# Reading an antibody interface on a GINS family protein

The target was a GINS family protein of the DNA replication complex, from Nitrososphaerota.

Target sequence: MSQPNPINISFLHTFILQESENEAIQKLDPNFYESLSKYIGDLKNEEYDGVEEKIKNSLLSMVTDIASLLLKLRLEKAISTGSDQSTLLDEEKYILDSQKEMEERKGIILSGILSGKTKLLESTTKNQKPQDD

The site was mostly helical, combining a mixed polar and hydrophobic stretch, a short adjoining loop and a helical patch further along the chain. The binder was an antibody Fv.

Starting sequence: VH: DVQLQESGPSLVKPSQTLSLTCSVTGDFVENDVRSWIRKFPGNRLEYMGYVLPLGITYYNPSLKSRISITRDTSKNQYYLDLNSVTTEDTATYYCANHNRHYWGQGTLVTVSA VL: DIVLTQSPATLSVTPGNSVSLSCRASQSIGTAIHWYQQKSHESPRLLIKYATQLMSGIPSRFSGSGSGTDFTLSINSVETEDFGMYFCQQSNQVPLTFGGGTKLEIK

Folding the sequences together gives this model.
Amino acid sequence: MSQPNPINISFLHTFILQESENEAIQKLDPNFYESLSKYIGDLKNEEYDGVEEKIKNSLLSMVTDIASLLLKLRLEKAISTGSDQSTLLDEEKYILDSQKEMEERKGIILSGILSGKTKLLESTTKNQKPQDD
Amino acid sequence: DVQLQESGPSLVKPSQTLSLTCSVTGDFVENDVRSWIRKFPGNRLEYMGYVLPLGITYYNPSLKSRISITRDTSKNQYYLDLNSVTTEDTATYYCANHNRHYWGQGTLVTVSA
Amino acid sequence: DIVLTQSPATLSVTPGNSVSLSCRASQSIGTAIHWYQQKSHESPRLLIKYATQLMSGIPSRFSGSGSGTDFTLSINSVETEDFGMYFCQQSNQVPLTFGGGTKLEIK
């Protein structure tokens, strides 16, 4: 638990099942995505002839698809109202910061609509301080 | 609510391919892990394999590549093919959602000459 | 493969009494154990996932405990509808495997 497991197919399969079976975002080693990226990169850099190259490409495709599904599942849970986000990884938090900005901007527009403001968007100029204060 | 229903032959001859269908209602077949599990006479259960969203499959090595699990998203179905069956493949076959605990009612398949 | 050994194979109990069913794994599986009930002519029904998590709609007289290699399903005050087969299943490692089952029957 305290050290990262080597990336391997059995782990990817069992973890995707675990993530799928639980409403809570499951615990991953903090360096999981970096380790997975290295595994995929190393696999891509291996050169084989014909048949072995096809086997490598099939493995690469499967690993890539599992990784995409895992990220999708974890982010969908994180977006849910009331979700516990304590097990999110830094890469996932990076993605979610953009969603929080989207929700904040939505709130600003809706407030303006509901209060009858005459202009809902400011100029593209980046001064964000209130000008009428 | 999600419902699963197995369909297919109840009798298959040795050396043939056993083909079963699981029809899914109440959910899209590609939205969940879809599994096949069988129960032998004598109450032994075997997890045969599954298909993930995006179409990734896992098969129990005990089936020695005789197994294939596929799906058809347009019909909202997924399938089991088990090649080269013997009498030892006689069992009740279930389709199941691995992570949502929905099981079909099961279908008994007898392999006999 | 991870072998799950369930004991006893058969457990006779008078309704109203409490019982415990054992599942032992051949190696540590953390808490990745699940419990199913199967009554005659019915499909298996998931009772508990991940050792302790009671599924929605399952009576609170059912509970699970354990981690590592030793796991227990407990039924407090057994009712007549509880008789049948009970299976444990692990999801720590592929292939996924089931225990041999415990038959709970009326004494």

Heavy- and light-chain residues carry the prefixes H: and L:, target residues have none, and numbering is sequential along each chain. All structures and outcomes were computed, and binding was never measured. Each candidate was compared with the parent sequence, the best design up to that point.

## 1. L:Gln93

L:Gln93→Glu was predicted to diminish binding. This CDR-L3 glutamine had only grazed Ser10 and Thr14, yet the candidate could not be confidently docked. Such faint contacts did not explain the loss.

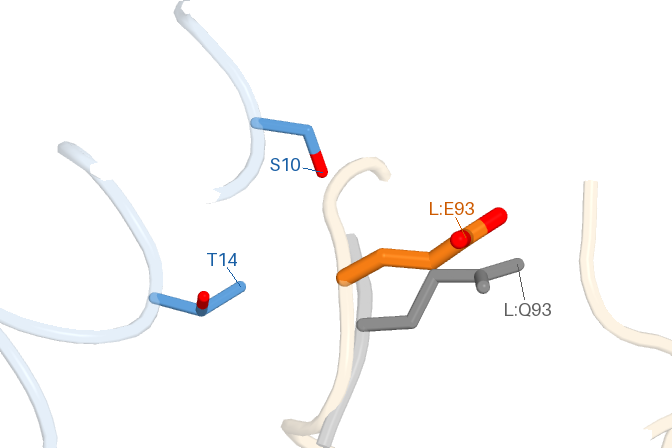
L:Gln93→Glu beside Ser10 and Thr14, with the old side chain gray, the new one orange and target residues blue. Here and below, any dashes link polar atoms that lie close in one sampled model; the description keeps to bonds found in a majority of the models.

## 2. L:Tyr50

L:Tyr50→Asn was computed to be unfavorable. The CDR-L2 tyrosine had rested against Gln18 and Glu21 and hydrogen-bonded to Glu21. Asparagine gave no reliable binding mode, perhaps because it lacked the reach and ring surface to do both jobs.

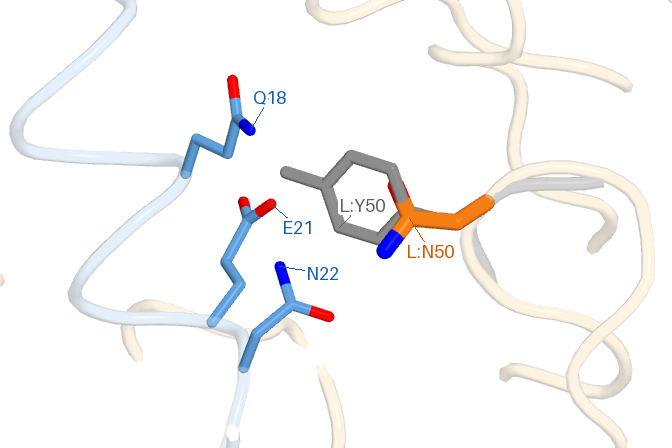
L:Tyr50→Asn, overlaid on the parent's pose, near Gln18, Glu21 and Asn22.

## 3. H:Tyr58

With H:Tyr58→Phe, predicted binding diminished. The CDR-H2 tyrosine had lain against His13, and the model could not confidently place the variant. Only a hydroxyl was removed, suggesting that it mattered, although it had shown no hydrogen bond to the target.

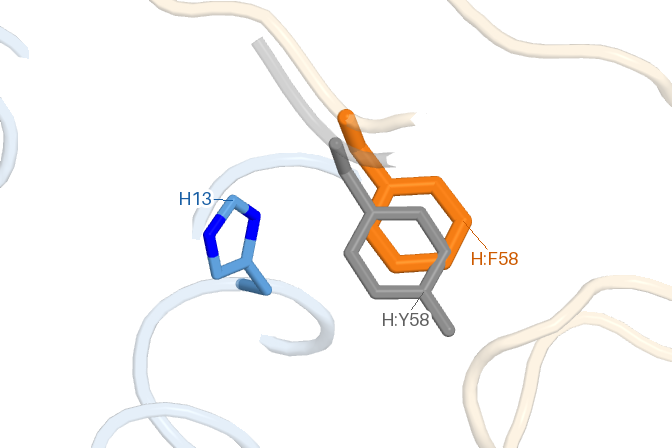
H:Tyr58→Phe next to His13.

## 4. H:Asn31, H:Leu54, H:Gly55 and H:Asn99

Together, H:Asn31→Asp, H:Leu54→Phe, H:Gly55→Ser and H:Asn99→Ser were predicted to boost binding, and all entered the parent sequence. In CDR-H2, H:Leu54 had met Asp65, whereas phenylalanine spread across Ser68, Leu69 and Lys72, and H:Ile56 also reached Leu69. H:Ser99 stayed against Ser20 and Glu21 but lost the hydrogen bond to the Ser20 backbone. H:31 and H:55 made no lasting contact before or after. Broader nonpolar coverage may have helped, but no substitution was isolated.

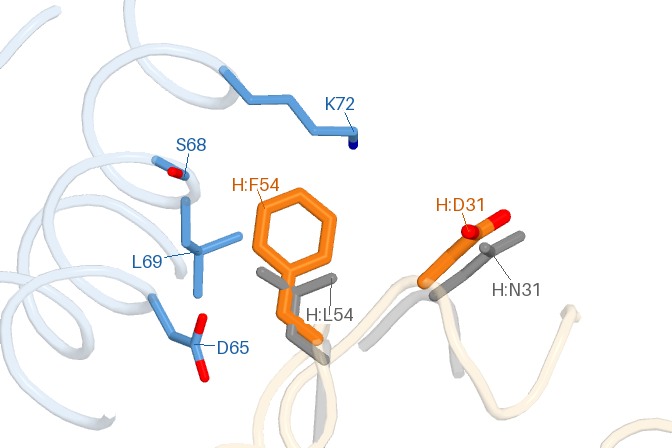
H:Leu54→Phe and H:Asn31→Asp with Asp65, Ser68, Leu69 and Lys72.

## 5. H:Val33, H:Ser99, L:Asn92 and L:Leu96

H:Val33→Asn, H:Ser99→Ala, L:Asn92→Leu and L:Leu96→Phe were computed to be strongly unfavorable. H:Val33 and L:Leu96 had both contacted Leu17, H:Ser99 had adjoined Ser20 and Glu21, and L:Asn92 had brushed Thr14. No dependable pose emerged. Adding polarity on one side of Leu17 and bulk on another may have spoiled its fit.

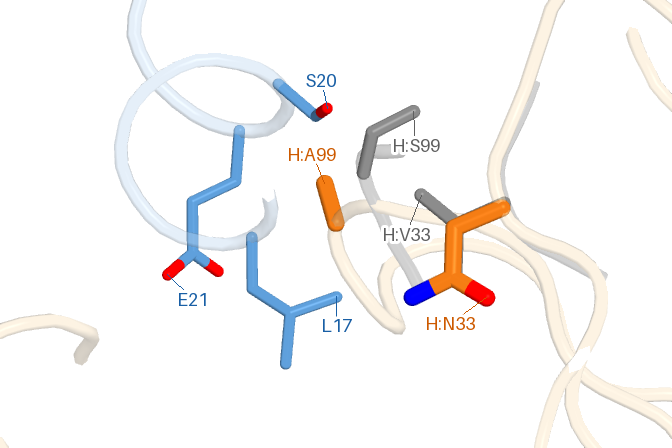
H:Val33→Asn and H:Ser99→Ala, superposed on the parent's pose, with Leu17, Ser20 and Glu21.

## 6. H:Pro53

H:Pro53→Gly was predicted to boost binding and was carried forward. The proline's contact with Leu69 disappeared, as did those of H:Phe54 with Ser68, Leu69 and Lys72. In exchange, H:Ser55 hydrogen-bonded to Asp65, while H:His98 gained a hydrogen bond to the Leu17 backbone and packing against Glu21. Glycine permits backbone angles that proline forbids, so CDR-H2 may have relaxed and let the antibody settle differently.

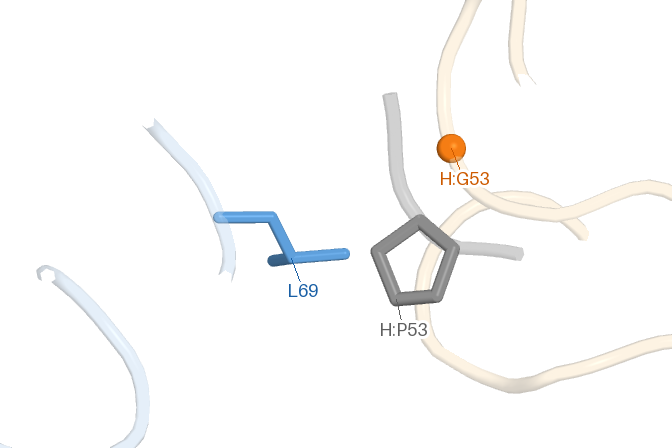
H:Pro53→Gly beside Leu69.

## 7. H:Tyr50, H:Tyr58 and L:Tyr50

Combining H:Tyr50→Phe, H:Tyr58→Ile and L:Tyr50→Arg sharply diminished predicted binding. H:Tyr50 had hydrogen-bonded to His13 and covered Leu17, H:Tyr58 had flanked His13, and L:Tyr50 had by now both packed against and hydrogen-bonded to Glu21 and Asn22. The candidate had no convincing placement. Losing three hydroxyls and two rings probably cost too much, though their shares could not be separated.

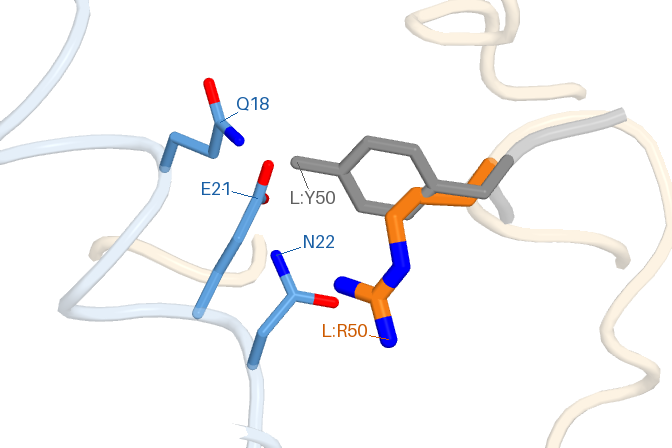
L:Tyr50→Arg, laid over the parent's pose, near Gln18, Glu21 and Asn22.

## 8. H:His98, L:Tyr50, L:Asn92 and L:Val94

The set H:His98→Trp, L:Tyr50→Thr, L:Asn92→Gln and L:Val94→Ala was computed to be highly unfavorable. H:His98, in CDR-H3, had linked the Leu17 backbone and Glu21 through hydrogen bonds, with L:Tyr50 also holding Glu21. L:Val94 had contacted Ser10, His13 and, through its backbone, Thr14, which L:Asn92 only skimmed. Docking became uncertain. Tryptophan may have been too bulky, and threonine and alanine too short.

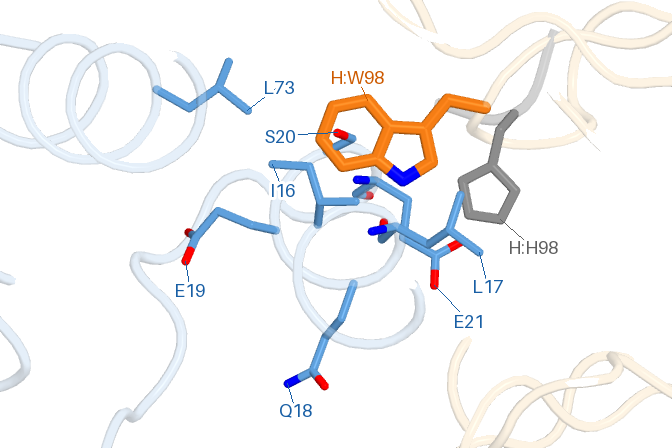
H:His98→Trp, placed on the parent's pose, among Ile16, Leu17, Ser20 and Glu21.

## 9. H:Glu30, H:Leu52 and L:Met55

H:Glu30→Asp, H:Leu52→Ala and L:Met55→Leu were computed to be favorable, giving a new parent sequence. Alanine only grazed Leu69, which H:Leu52 had pressed against, and the other two positions had no steady contact before or after. Elsewhere, L:Ser91 gained a hydrogen bond to Glu21 and L:Val94 packed against Thr14, while H:Val33 left Leu17 and H:Ser55 lost its bond to Asp65. A small shift favoring the light chain seemed plausible, but no single substitution could be credited.

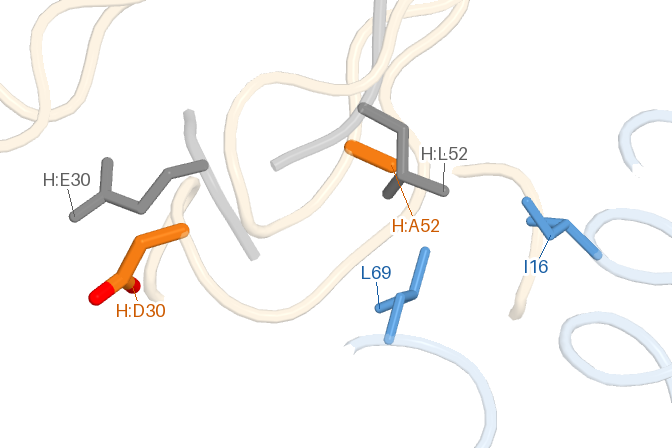
H:Leu52→Ala and H:Glu30→Asp with Ile16 and Leu69.

## 10. H:Tyr58, L:Gln93 and L:Leu96

H:Tyr58→Arg, L:Gln93→Arg and L:Leu96→Gly were predicted to diminish binding greatly, leaving no trustworthy pose. The original residues had contacted His13, Thr14 (faintly) and Leu17, respectively. Glycine may have left a cavity beside Leu17, and His13 again lost its neighboring tyrosine.

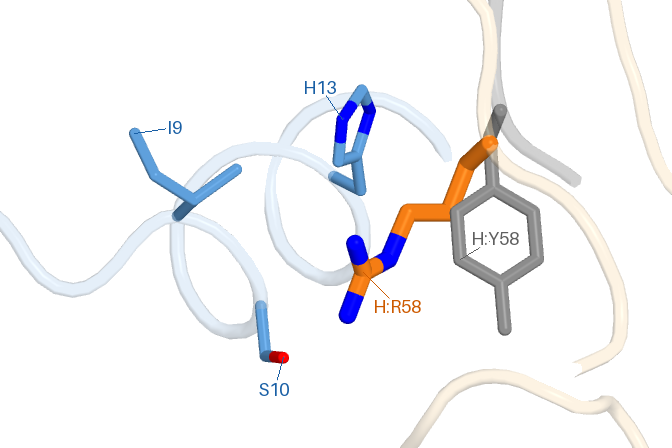
H:Tyr58→Arg, overlaid on the parent's pose, near Ile9, Ser10 and His13.

## 11. H:Gly53, H:Ser99 and L:Gln93

For H:Gly53→Arg, H:Ser99→Thr and L:Gln93→Glu, the computed effect was strongly unfavorable. Where glycine had scarcely met Leu69, arginine lay against Leu69 and Lys72 and formed a salt bridge with Glu76, but brought its positive charge close to that of Lys72. H:Thr99 sat more firmly on Glu21 than serine had, and L:93 still grazed Thr14. Meanwhile, H:His98 and L:Lys49 lost their hydrogen bonds to the Leu17 and Glu21 backbones, and H:His101 left Glu21. These losses and the repulsion apparently outweighed the salt bridge.

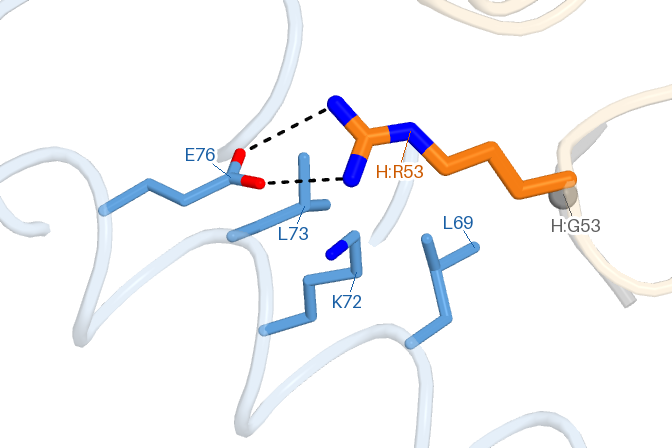
H:Gly53→Arg among Leu69, Lys72, Leu73 and Glu76.

## 12. L:Asn92

L:Asn92→His left predicted binding essentially unchanged and was not retained. Both side chains only brushed Thr14 and Gln18, consistent with a peripheral position.

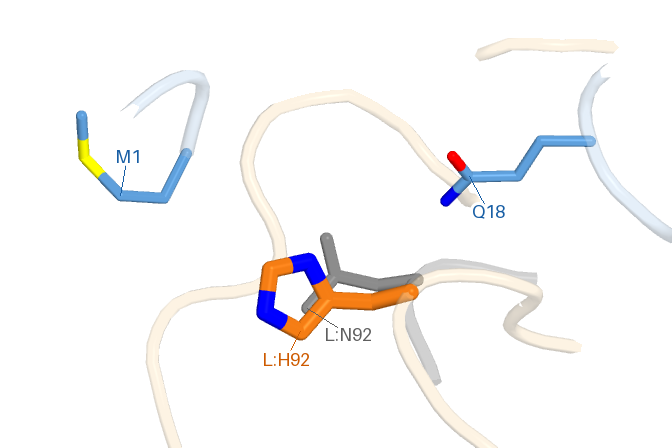
L:Asn92→His with Met1 and Gln18.

## 13. H:Ile56, H:Thr57, L:Tyr50 and L:Gln93

H:Ile56→Leu, H:Thr57→Ile, L:Tyr50→Phe and L:Gln93→Asn were predicted to diminish binding severely, and no credible complex resulted. H:Ile56 had fitted against Asp65, Ile66 and Leu69, while H:Thr57 and L:Gln93 had grazed His13 and Thr14, respectively. Phenylalanine could not reproduce the hydrogen bonds from L:Tyr50 to Glu21 and Asn22, and leucine's different branching may have added to the cost.

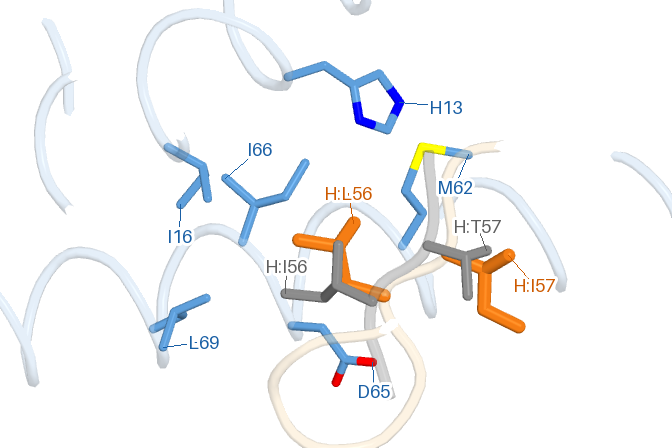
H:Ile56→Leu and H:Thr57→Ile near His13, Met62, Asp65, Ile66 and Leu69.

## 14. H:Asp31, H:Phe54 and H:Thr57

H:Asp31→Arg, H:Phe54→Leu and H:Thr57→Ile were computed to be about neutral, so the parent sequence stayed. In that parent, H:Asp31 had formed a salt bridge with Lys72, and H:Phe54 had covered Asp65, Ser68 and Leu69. Arginine made no stable contact, leucine just reached Asp65, and H:Ile57 brushed Met62 as well as His13. L:Val94 also lost its packing against Thr14. The contacts did not explain why so much could be given up so cheaply.

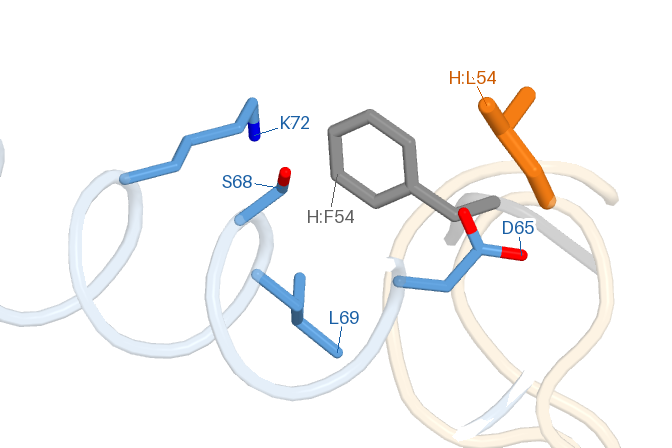
H:Phe54→Leu beside Asp65, Ser68, Leu69 and Lys72.

## 15. H:Asp32, H:Phe54 and L:Val94

Predicted binding diminished steeply with H:Asp32→His, H:Phe54→Leu and L:Val94→Asn. H:32 lost a faint contact with Ser20, and H:Leu54 again only grazed Asp65. L:Val94 had nestled against Ser10, His13 and Thr14, with a backbone hydrogen bond to Thr14; asparagine merely skimmed all three. L:Ser91 lost its bond to Glu21, although H:Val33 regained Leu17 and H:Ser55 regained Asp65. Since H:Phe54→Leu had appeared in a neutral candidate, suspicion fell on the other two substitutions, especially the loss of valine.

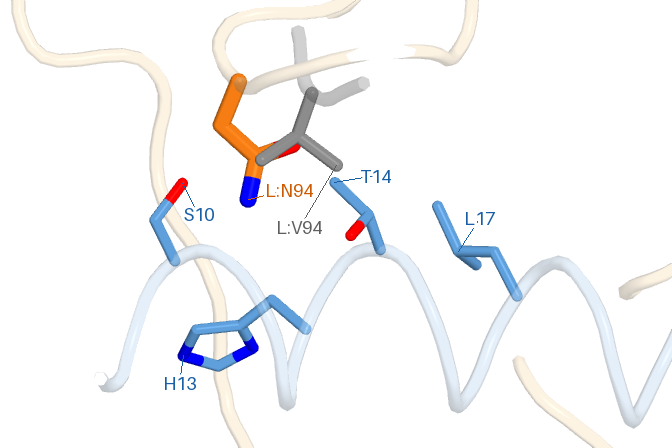
L:Val94→Asn with Ser10, His13, Thr14 and Leu17.

## What this target wants from a binder

The best design came from candidate 9 and carried H:Glu30→Asp, H:Asn31→Asp, H:Leu52→Ala, H:Pro53→Gly, H:Leu54→Phe, H:Gly55→Ser, H:Asn99→Ser and L:Met55→Leu. Its interface was modelled with confidence, and it was predicted to bind far better than the starting antibody.

Final sequence: VH: DVQLQESGPSLVKPSQTLSLTCSVTGDFVDDDVRSWIRKFPGNRLEYMGYVAGFSITYYNPSLKSRISITRDTSKNQYYLDLNSVTTEDTATYYCANHSRHYWGQGTLVTVSA VL: DIVLTQSPATLSVTPGNSVSLSCRASQSIGTAIHWYQQKSHESPRLLIKYATQLLSGIPSRFSGSGSGTDFTLSINSVETEDFGMYFCQQSNQVPLTFGGGTKLEIK

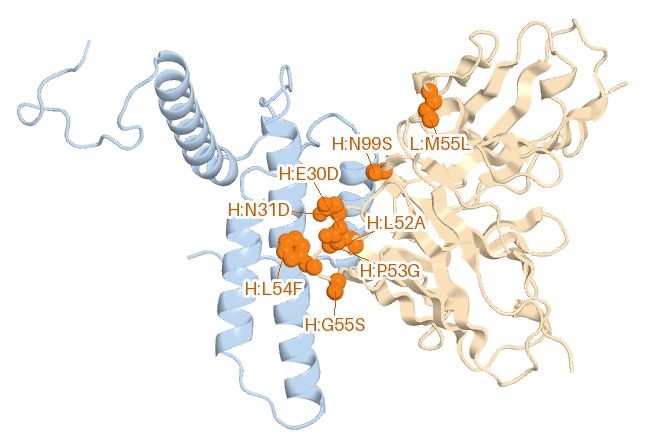
The final complex, with the target pale blue, the binder pale orange and side chains differing from the start as orange spheres.

The predictions favored surrounding Glu21 with hydrogen-bond donors: H:His98, L:Tyr50, L:Ser91 and, at its backbone, L:Lys49, which also paired with Glu23. They favored tyrosines at H:50 and H:58 around His13, leucine at L:96 against Leu17, valine at L:94 by Ser10 and Thr14, and isoleucine at H:56 against Ile66 and Leu69. Among these, only L:Tyr50 and H:Tyr58 were tested alone, so the others were less certain.

Near Leu69, the predictions favored glycine at H:53 and accommodated alanine at H:52. H:Phe54 and the H:Asp31 salt bridge to Lys72 appeared more negotiable. The changes to avoid were replacing the interface tyrosines, placing glutamate at L:93 and, more tentatively, reshaping the side chains around Leu17 or putting arginine at H:53 beside Lys72.